# Minibinder interface chemistry on a DinB-like domain-containing protein

This site on a DinB-like domain-containing protein asks a binder to cover hydrophobic surface while accommodating the charges scattered through it. Its helices mix nonpolar side chains with acidic and basic ones, and an adjoining loop sets aromatic rings among carboxylates and backbone polar groups.

Target sequence: MCSLRRALFNKYSCKDIKVNILDVLRQHLVKSLNGGQAFKPFSKALEGIKPELRNVRPREELHSVYEELEHMRIAQQDLLYFALKDEWESPEWPEGYWPKPDINVTDEMWKHSVDGFFNDLSKAVEMVGNEDIDILSLIPRAKLTYLREIMIIIEHNAYHLGKIIDIRKSLKNWN

Starting 65-residue minibinder: MRKRDATKAEKLRMVEEARELAKEQGVDTPEARRRLDEAEEEARRGEITERVLAHTLKVVAGALQ

In silico complex, binder last:
Amino acid sequence: MCSLRRALFNKYSCKDIKVNILDVLRQHLVKSLNGGQAFKPFSKALEGIKPELRNVRPREELHSVYEELEHMRIAQQDLLYFALKDEWESPEWPEGYWPKPDINVTDEMWKHSVDGFFNDLSKAVEMVGNEDIDILSLIPRAKLTYLREIMIIIEHNAYHLGKIIDIRKSLKNWN
Amino acid sequence: MRKRDATKAEKLRMVEEARELAKEQGVDTPEARRRLDEAEEEARRGEITERVLAHTLKVVAGALQ
């Protein structure tokens, strides 16, 4: 019963060894939602875009930055609120998931898309951190876990972020 | 709320459309087919609403791409 044995036991059995697997999962989900690991933070992807370039398609086959951002906002909102609200009504597929083509995008429309996206992203982060929600459980009346919805938000946002950056490079508006 | 749930026949048609979409989107994998088969069985058993079915099919069939 020497002090060395006690010290070694405390070192290996300290509070840090008592890792809650769900807490570790939640931490990784938050990091993945926010970006800045394998892909740029979303704020950096949108920073410095010239207003006149927001809704310009660099080629006929590509979307504009606004089209991609608004699609991200709509899809993220749908995935998030389907999980959080029993009576959430999804947009109509497919037209409801995209803005109308060839519209004039005003500063207010742009701000609505940017603010809406980041506000709902913050709410997704809050849902992940909400200990009252077991993210491994099923969404009420659905055979879909909260985790599945979160993972799809992460994947979908990263996918379209890549498109935004490439669109901006094509428009010579990336630094 | 005035929206009524879809009939079984309408739900089964939704599943068939999702199978076609998955093929068009290049995501007709064994896992996607398993998930679509499960959704079809839920529809046949009356165990899924149109709202939940539509959301499930959308994410399985790559509609958000």

All structures and outcomes here are computed predictions, not laboratory measurements.

At the start, the binder's third helix supplies most of the interface. Its R51, V52 and H55 gather around target F82, its K58 pairs with target D78, and its V59 meets target I152. The first helix and the C-terminal tail both reach target W93. Every mutation below is in the binder, and each variant is built from and compared with the baseline, the best design up to that point.

## L21F

L21F, in the first helix, is predicted to strengthen binding. Leucine touches only target W93, whereas phenylalanine also reaches neighboring P94. A broad, flat ring plausibly suits the surface formed by tryptophan and proline. Although binder K58 loses its hydrogen bond to target S90, F21 enters the baseline.

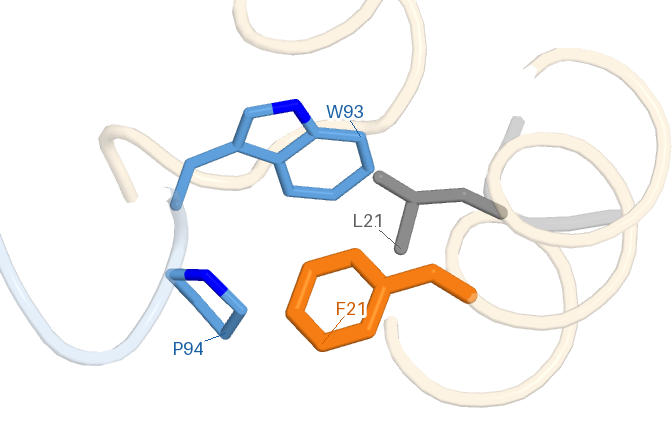
L21F beside target W93 and P94, with the old side chain in gray, the new one in orange and target residues in blue. Only one of the repeated predictions is pictured each time, with dashes for its possible hydrogen bonds; the text counts only contacts that most of the models share.

## R51Y

With R51Y in the third helix, the design is less likely to bind, by the model. Arginine hydrogen-bonds to the target backbone at F82, K85, D86 and W88. Tyrosine still rests against F82 but keeps only the bond to W88, and binder H55 loses its packing against target D78. A hydroxyl probably cannot replace arginine's spread of hydrogen-bond donors, and R51 stays.

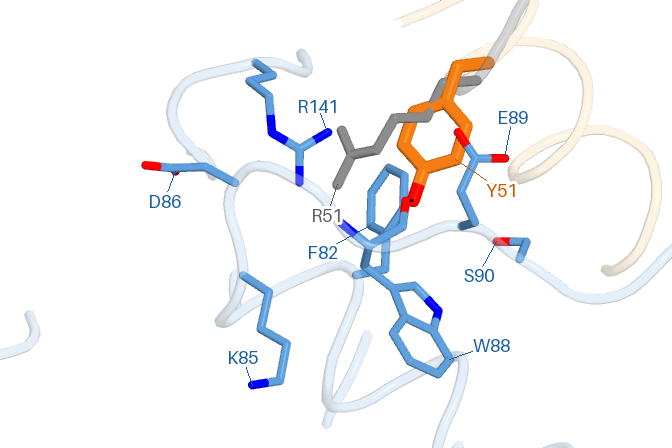
R51Y with target F82, K85, D86, W88 and nearby residues.

## K58V and A61Q

Together, the third-helix mutations K58V and A61Q are predicted to destabilize the complex severely. In the baseline, K58 forms a salt bridge with target D78, hydrogen-bonds to Y97 and lies along W93 and Y97, while binder A61 also touches W93. The variant cannot be placed reliably, so its contacts are unknown. Lost lysine interactions or crowding by glutamine could contribute, and neither mutation is kept.

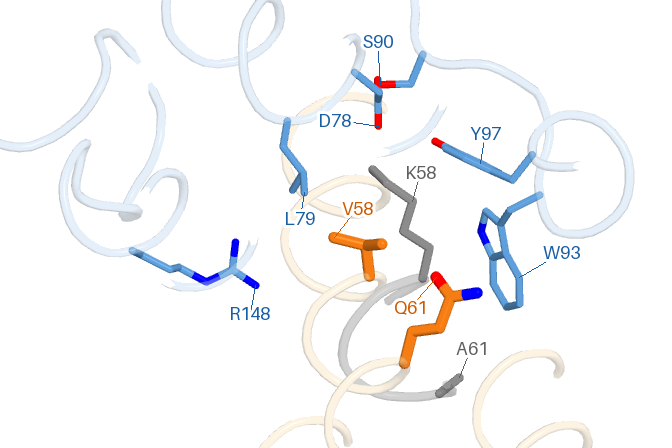
K58V and A61Q laid onto the earlier design's pose, near target D78, W93 and Y97.

## F21H and E42R

Combining F21H in the first helix with E42R in the second is predicted to weaken binding. Histidine keeps the contact with target W93 but gives up P94. At binder position 42, a glutamate that grazes target K143 becomes an arginine lying against it, bringing positive charges together. Reduced ring coverage and repulsion are both reasonable explanations. The baseline stands.

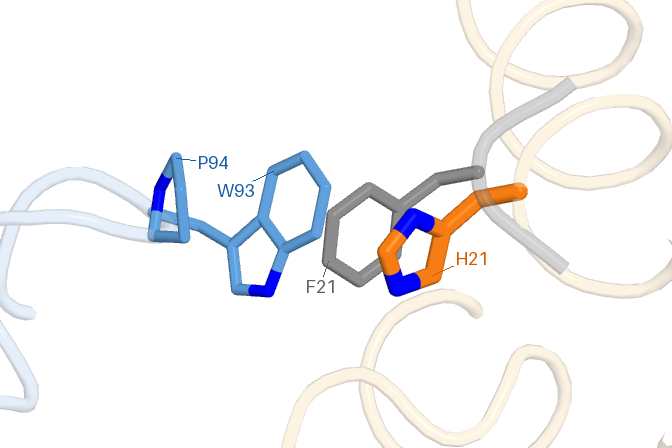
F21H beside target W93 and P94.

## A18S and K58F

A18S in the first helix and K58F in the third make the design far less likely to bind, by the model. No dependable arrangement of the complex emerges. Serine adds polarity where alanine meets target W93, while phenylalanine cannot reproduce lysine's polar bonds to target D78 and Y97 and may fit poorly. The effects cannot be separated, and both mutations are dropped.

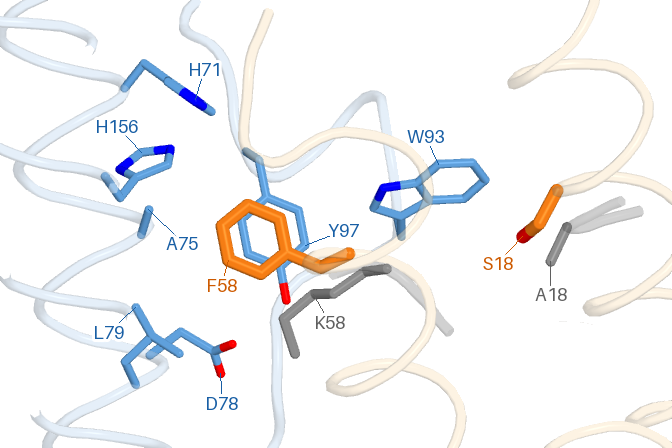
K58F and A18S with target residues including D78, W93 and Y97.

## F21L and E24K

The first-helix pair F21L and E24K is predicted to destabilize the complex. Returning to leucine preserves contact with target W93 but loses P94. Binder position 24 has no persistent target partner as either glutamate or lysine. The earlier gain from L21F alone points to the lost ring, although the charge reversal may also matter. The baseline keeps F21 and E24.

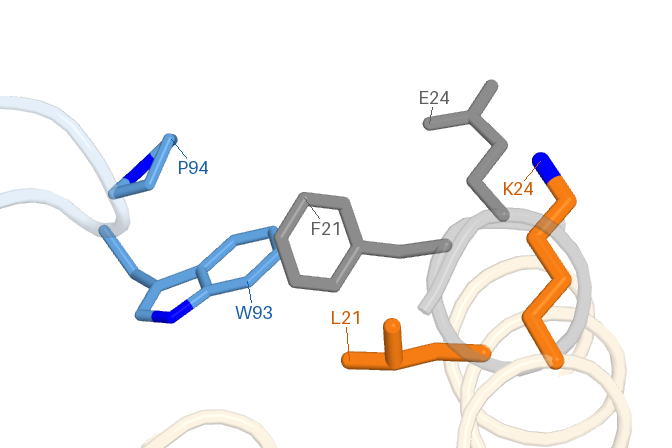
F21L and E24K, shown with target W93 and P94.

## A18E and R51Q

A18E in the first helix, together with R51Q in the third, is predicted to weaken binding greatly. Glutamate loses alanine's contact with target W93, and binder F21 also leaves that ring. Glutamine exchanges arginine's bonds to the target backbone for contact with target E89 and a hydrogen bond to R141.

Elsewhere, binder H55 gains packing against target E149, but binder R45 approaches the like-charged target K143. The disruption appears to span both helices, and neither mutation is retained.

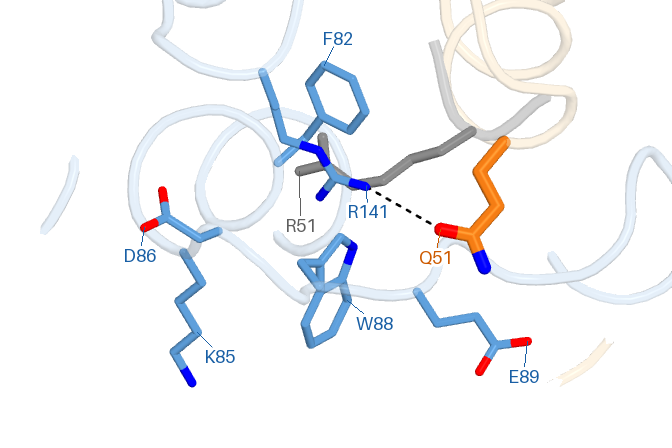
R51Q among target F82, K85, D86, W88, E89 and R141.

## F21I and A63I

The variant carrying F21I in the first helix and A63I in the tail is less likely to bind, by the model. I21 has no lasting contact with the target, whereas I63 still meets target W93, as alanine does. Binder K58 regains its hydrogen bond to target S90. Losing the aromatic contact is the likelier cause, though it is not isolated here, and the baseline is unchanged.

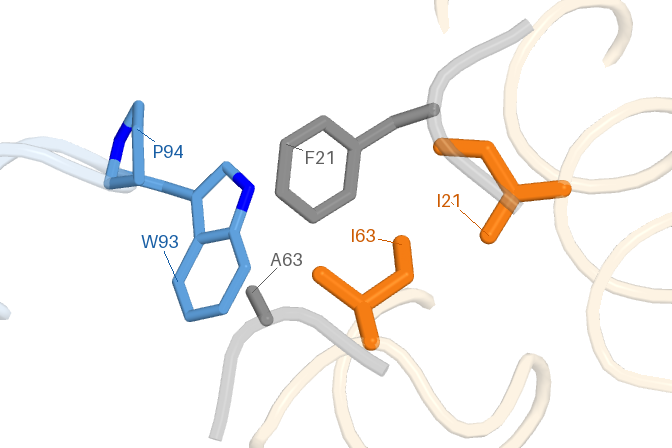
A63I and F21I near target W93 and P94.

## F21G

On its own, F21G is predicted to weaken binding. Removing this first-helix side chain eliminates its packing against target W93 and P94, and glycine may also loosen the helix. Binder E42 gains a salt bridge with target K143 and binder H55 settles against target E149, apparently without making up the loss. F21 remains.

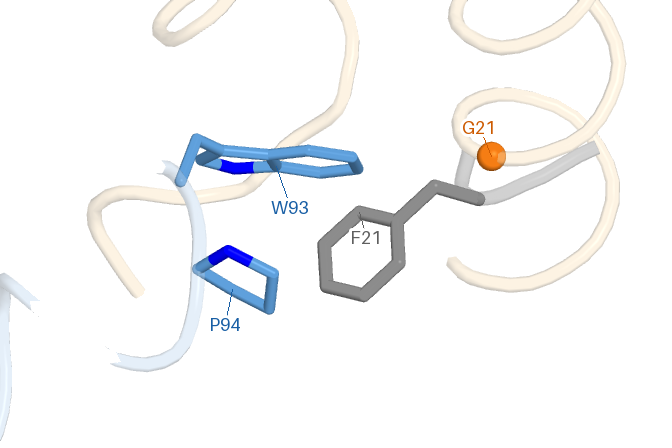
F21G next to target W93 and P94.

## R35E and V60I

R35E in the second helix and V60I in the third are predicted to stabilize the complex. Binder R35 sits close to the similarly positive target R148, and glutamate turns that encounter into a salt bridge. I60 just brushes the same arginine, whereas V60 has no regular target contact. Binder K58 also gains a hydrogen bond to the backbone of target P91. Charge matching is the most evident explanation, but the mutations are only tested together, and both join the baseline.

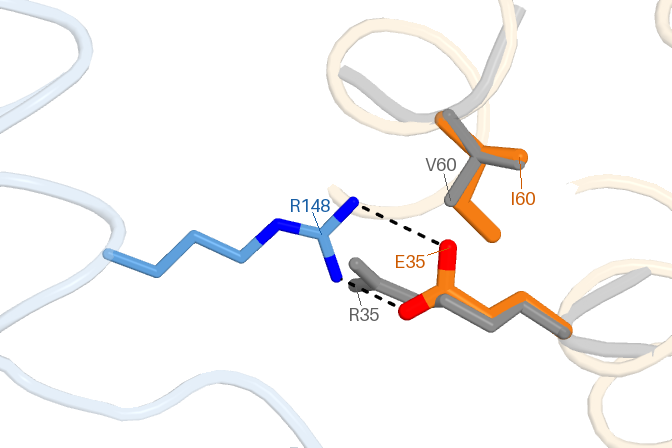
R35E and V60I near target R148, with the old binder laid onto the new pose.

## V59Y and L64H

V59Y in the third helix and L64H in the tail are predicted to destabilize the complex substantially. Valine fits against target L144, R148 and I152. Of these, tyrosine keeps only I152, reaching instead to target L79 and hydrogen-bonding to D78. Histidine merely skims target H71, W93 and H156, giving up leucine's packing against L79 and Y97 and its backbone bond to H156.

Binder E38 also loses its salt bridge with target K143, and binder R51 shifts its packing from target E89 to F82. The polar rings may fit poorly where aliphatic groups sit, and both are discarded.

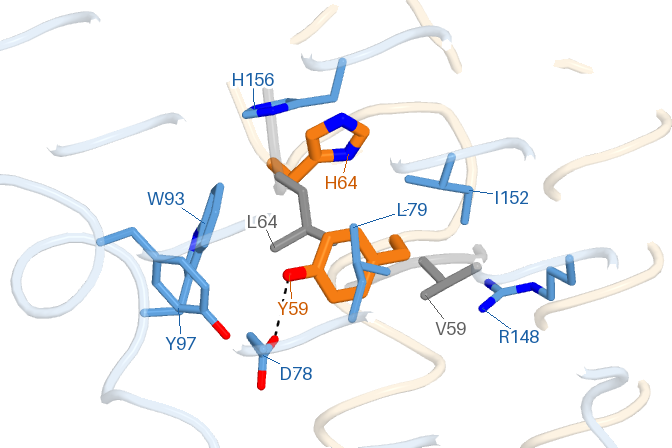
V59Y and L64H with target D78, L79, Y97, R148, I152 and H156.

## E50S and A63M

With E50S in the third helix and A63M in the tail, the design is more likely to bind, by the model. Position 50 makes no sustained target contact in either form. Methionine retains alanine's packing and backbone hydrogen bond with target W93, while binder E38 loses packing against target K143. These contacts do not explain the gain, though a flexible methionine might cover the tryptophan more fully. Both mutations are carried forward.

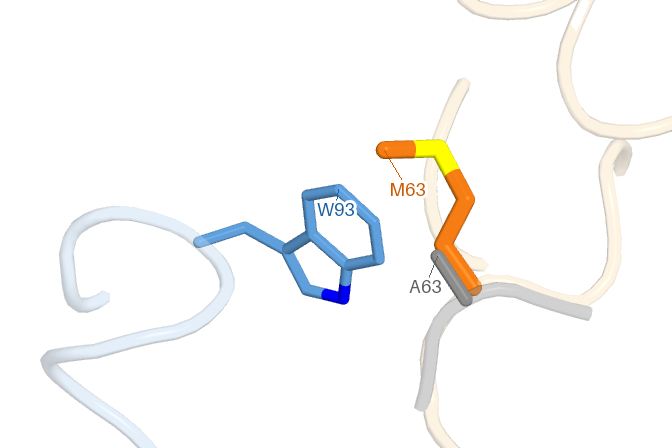
A63M beside target W93.

## R2M

R2M, in the N-terminal loop, is predicted to leave binding essentially unchanged. Neither arginine nor methionine engages the target consistently, which fits the lack of response to removing this charge. The baseline retains R2.

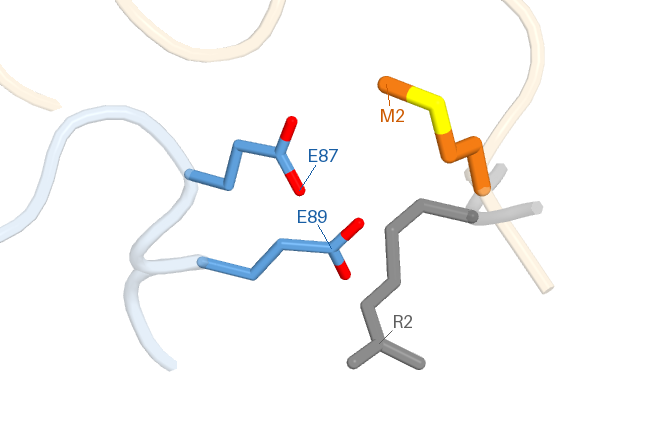
R2M, shown with target E87 and E89.

## H55M and K58V

The third-helix pair H55M and K58V leaves the design about as likely to bind, by the model. Methionine preserves histidine's packing against target D78, L79, F82 and E149 without its hydrogen bonds to D78, S90 and E149. Valine keeps only lysine's packing against target Y97.

Elsewhere, binder E17, E38 and R51 gain contact with target W93, K143 and F82, respectively, while binder K3, T56 and V59 lose their links to target E92, L144 and I152. These exchanges may balance. Lysine at binder position 58 is thus dispensable in this setting, which cautions against blaming the earlier K58V and A61Q result on valine alone. The baseline stays as it is.

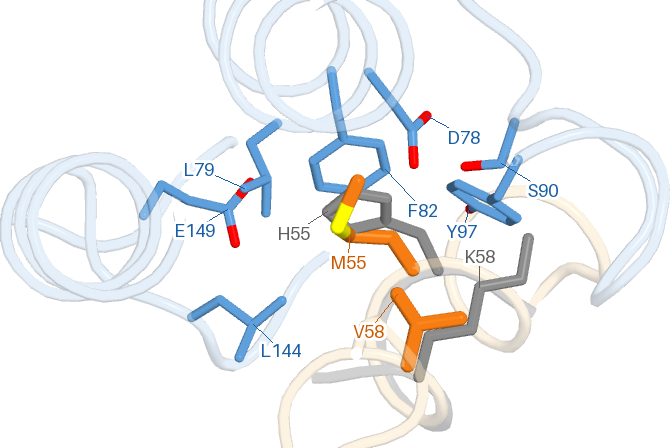
H55M and K58V among target D78, L79, F82, S90, Y97 and E149.

## L64A

Shortening a tail side chain with L64A is predicted to weaken binding. The backbone hydrogen bond to target H156 survives, but alanine no longer reaches target L79 and Y97. Binder K58 also loses its bond to the backbone of target P91. Leucine's hydrophobic bulk therefore seems useful in its own right, and L64 is kept.

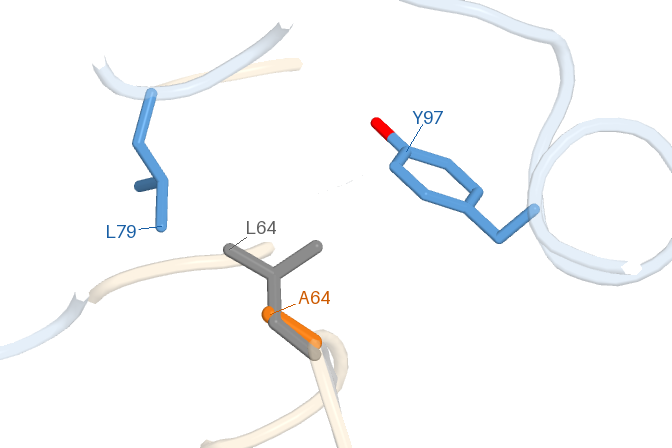
L64A beside target L79 and Y97.

## E35Q and H55I

E35Q in the second helix and H55I in the third make the design much less likely to bind, by the model. The variant's placement is too uncertain to assign contacts. Neutral glutamine cannot keep the salt bridge to target R148, and isoleucine cannot supply histidine's hydrogen bonds. Since methionine is tolerated at binder position 55 alongside K58V, isoleucine's branched shape, the lost charge pair or both may matter more than those bonds. Neither mutation is adopted.

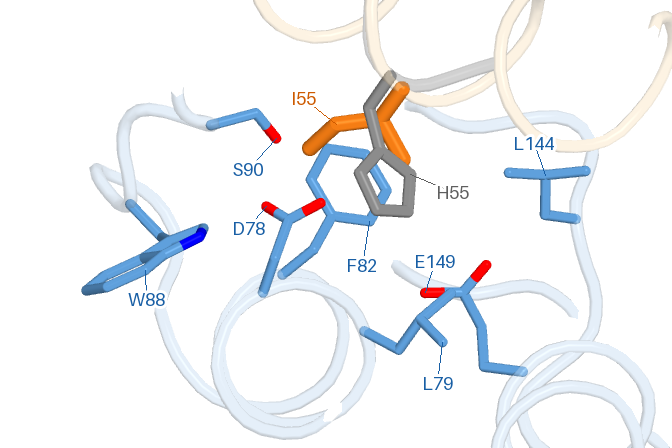
H55I laid onto the earlier design's pose, near target D78, L79, F82, S90 and E149.

## The design with L21F, R35E, E50S, V60I and A63M

The best design overall is the baseline established by E50S and A63M, which also carries L21F, R35E and V60I. By the model, it is far more likely to bind than the starting design, and its interface is predicted with confidence.

Final sequence: MRKRDATKAEKLRMVEEAREFAKEQGVDTPEARRELDEAEEEARRGEITSRVLAHTLKVIAGMLQ

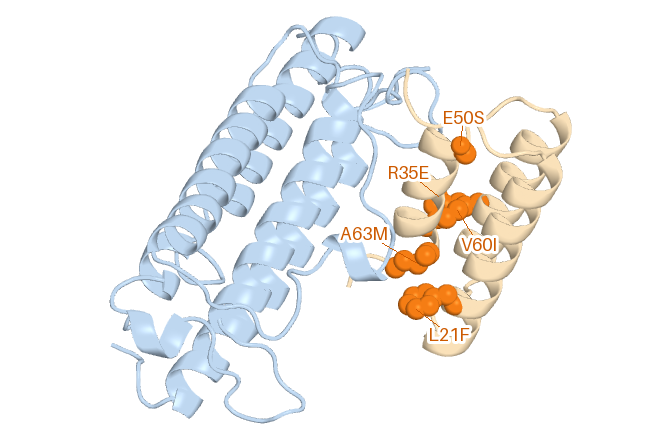
The whole final complex, with the target in pale blue, the binder in pale orange and side chains that differ from the start as orange spheres.

## What this target wants from a binder

The predictions favor a central helix that combines polar bonds with close packing. Arginine suits binder position 51, where it bonds to the target backbone at D86 and W88. Valines at binder positions 52 and 59 cover the patches around target F82 and I152. Binder H55 fits among target D78, L79, F82 and E149, while binder K58 lies along target W93 and Y97. Methionine and valine are tolerated as a pair at 55 and 58.

Around that helix, the model prefers phenylalanine at binder position 21 against target W93, and leucine at 64 against target L79 and Y97. Single mutations support both choices. Glutamate at binder position 35, facing target R148, and methionine at 63, on target W93, are also favored, although their gains come with I60 and S50, respectively.

The predictions argue against shrinking binder residues 21 or 64 and against giving up R51. With less certainty, because the evidence comes from paired mutations, they also discourage positive charges facing target K143 or R148, polar replacements for binder A18 or A61, rings at binder positions 58, 59 or 64, and isoleucine at 55.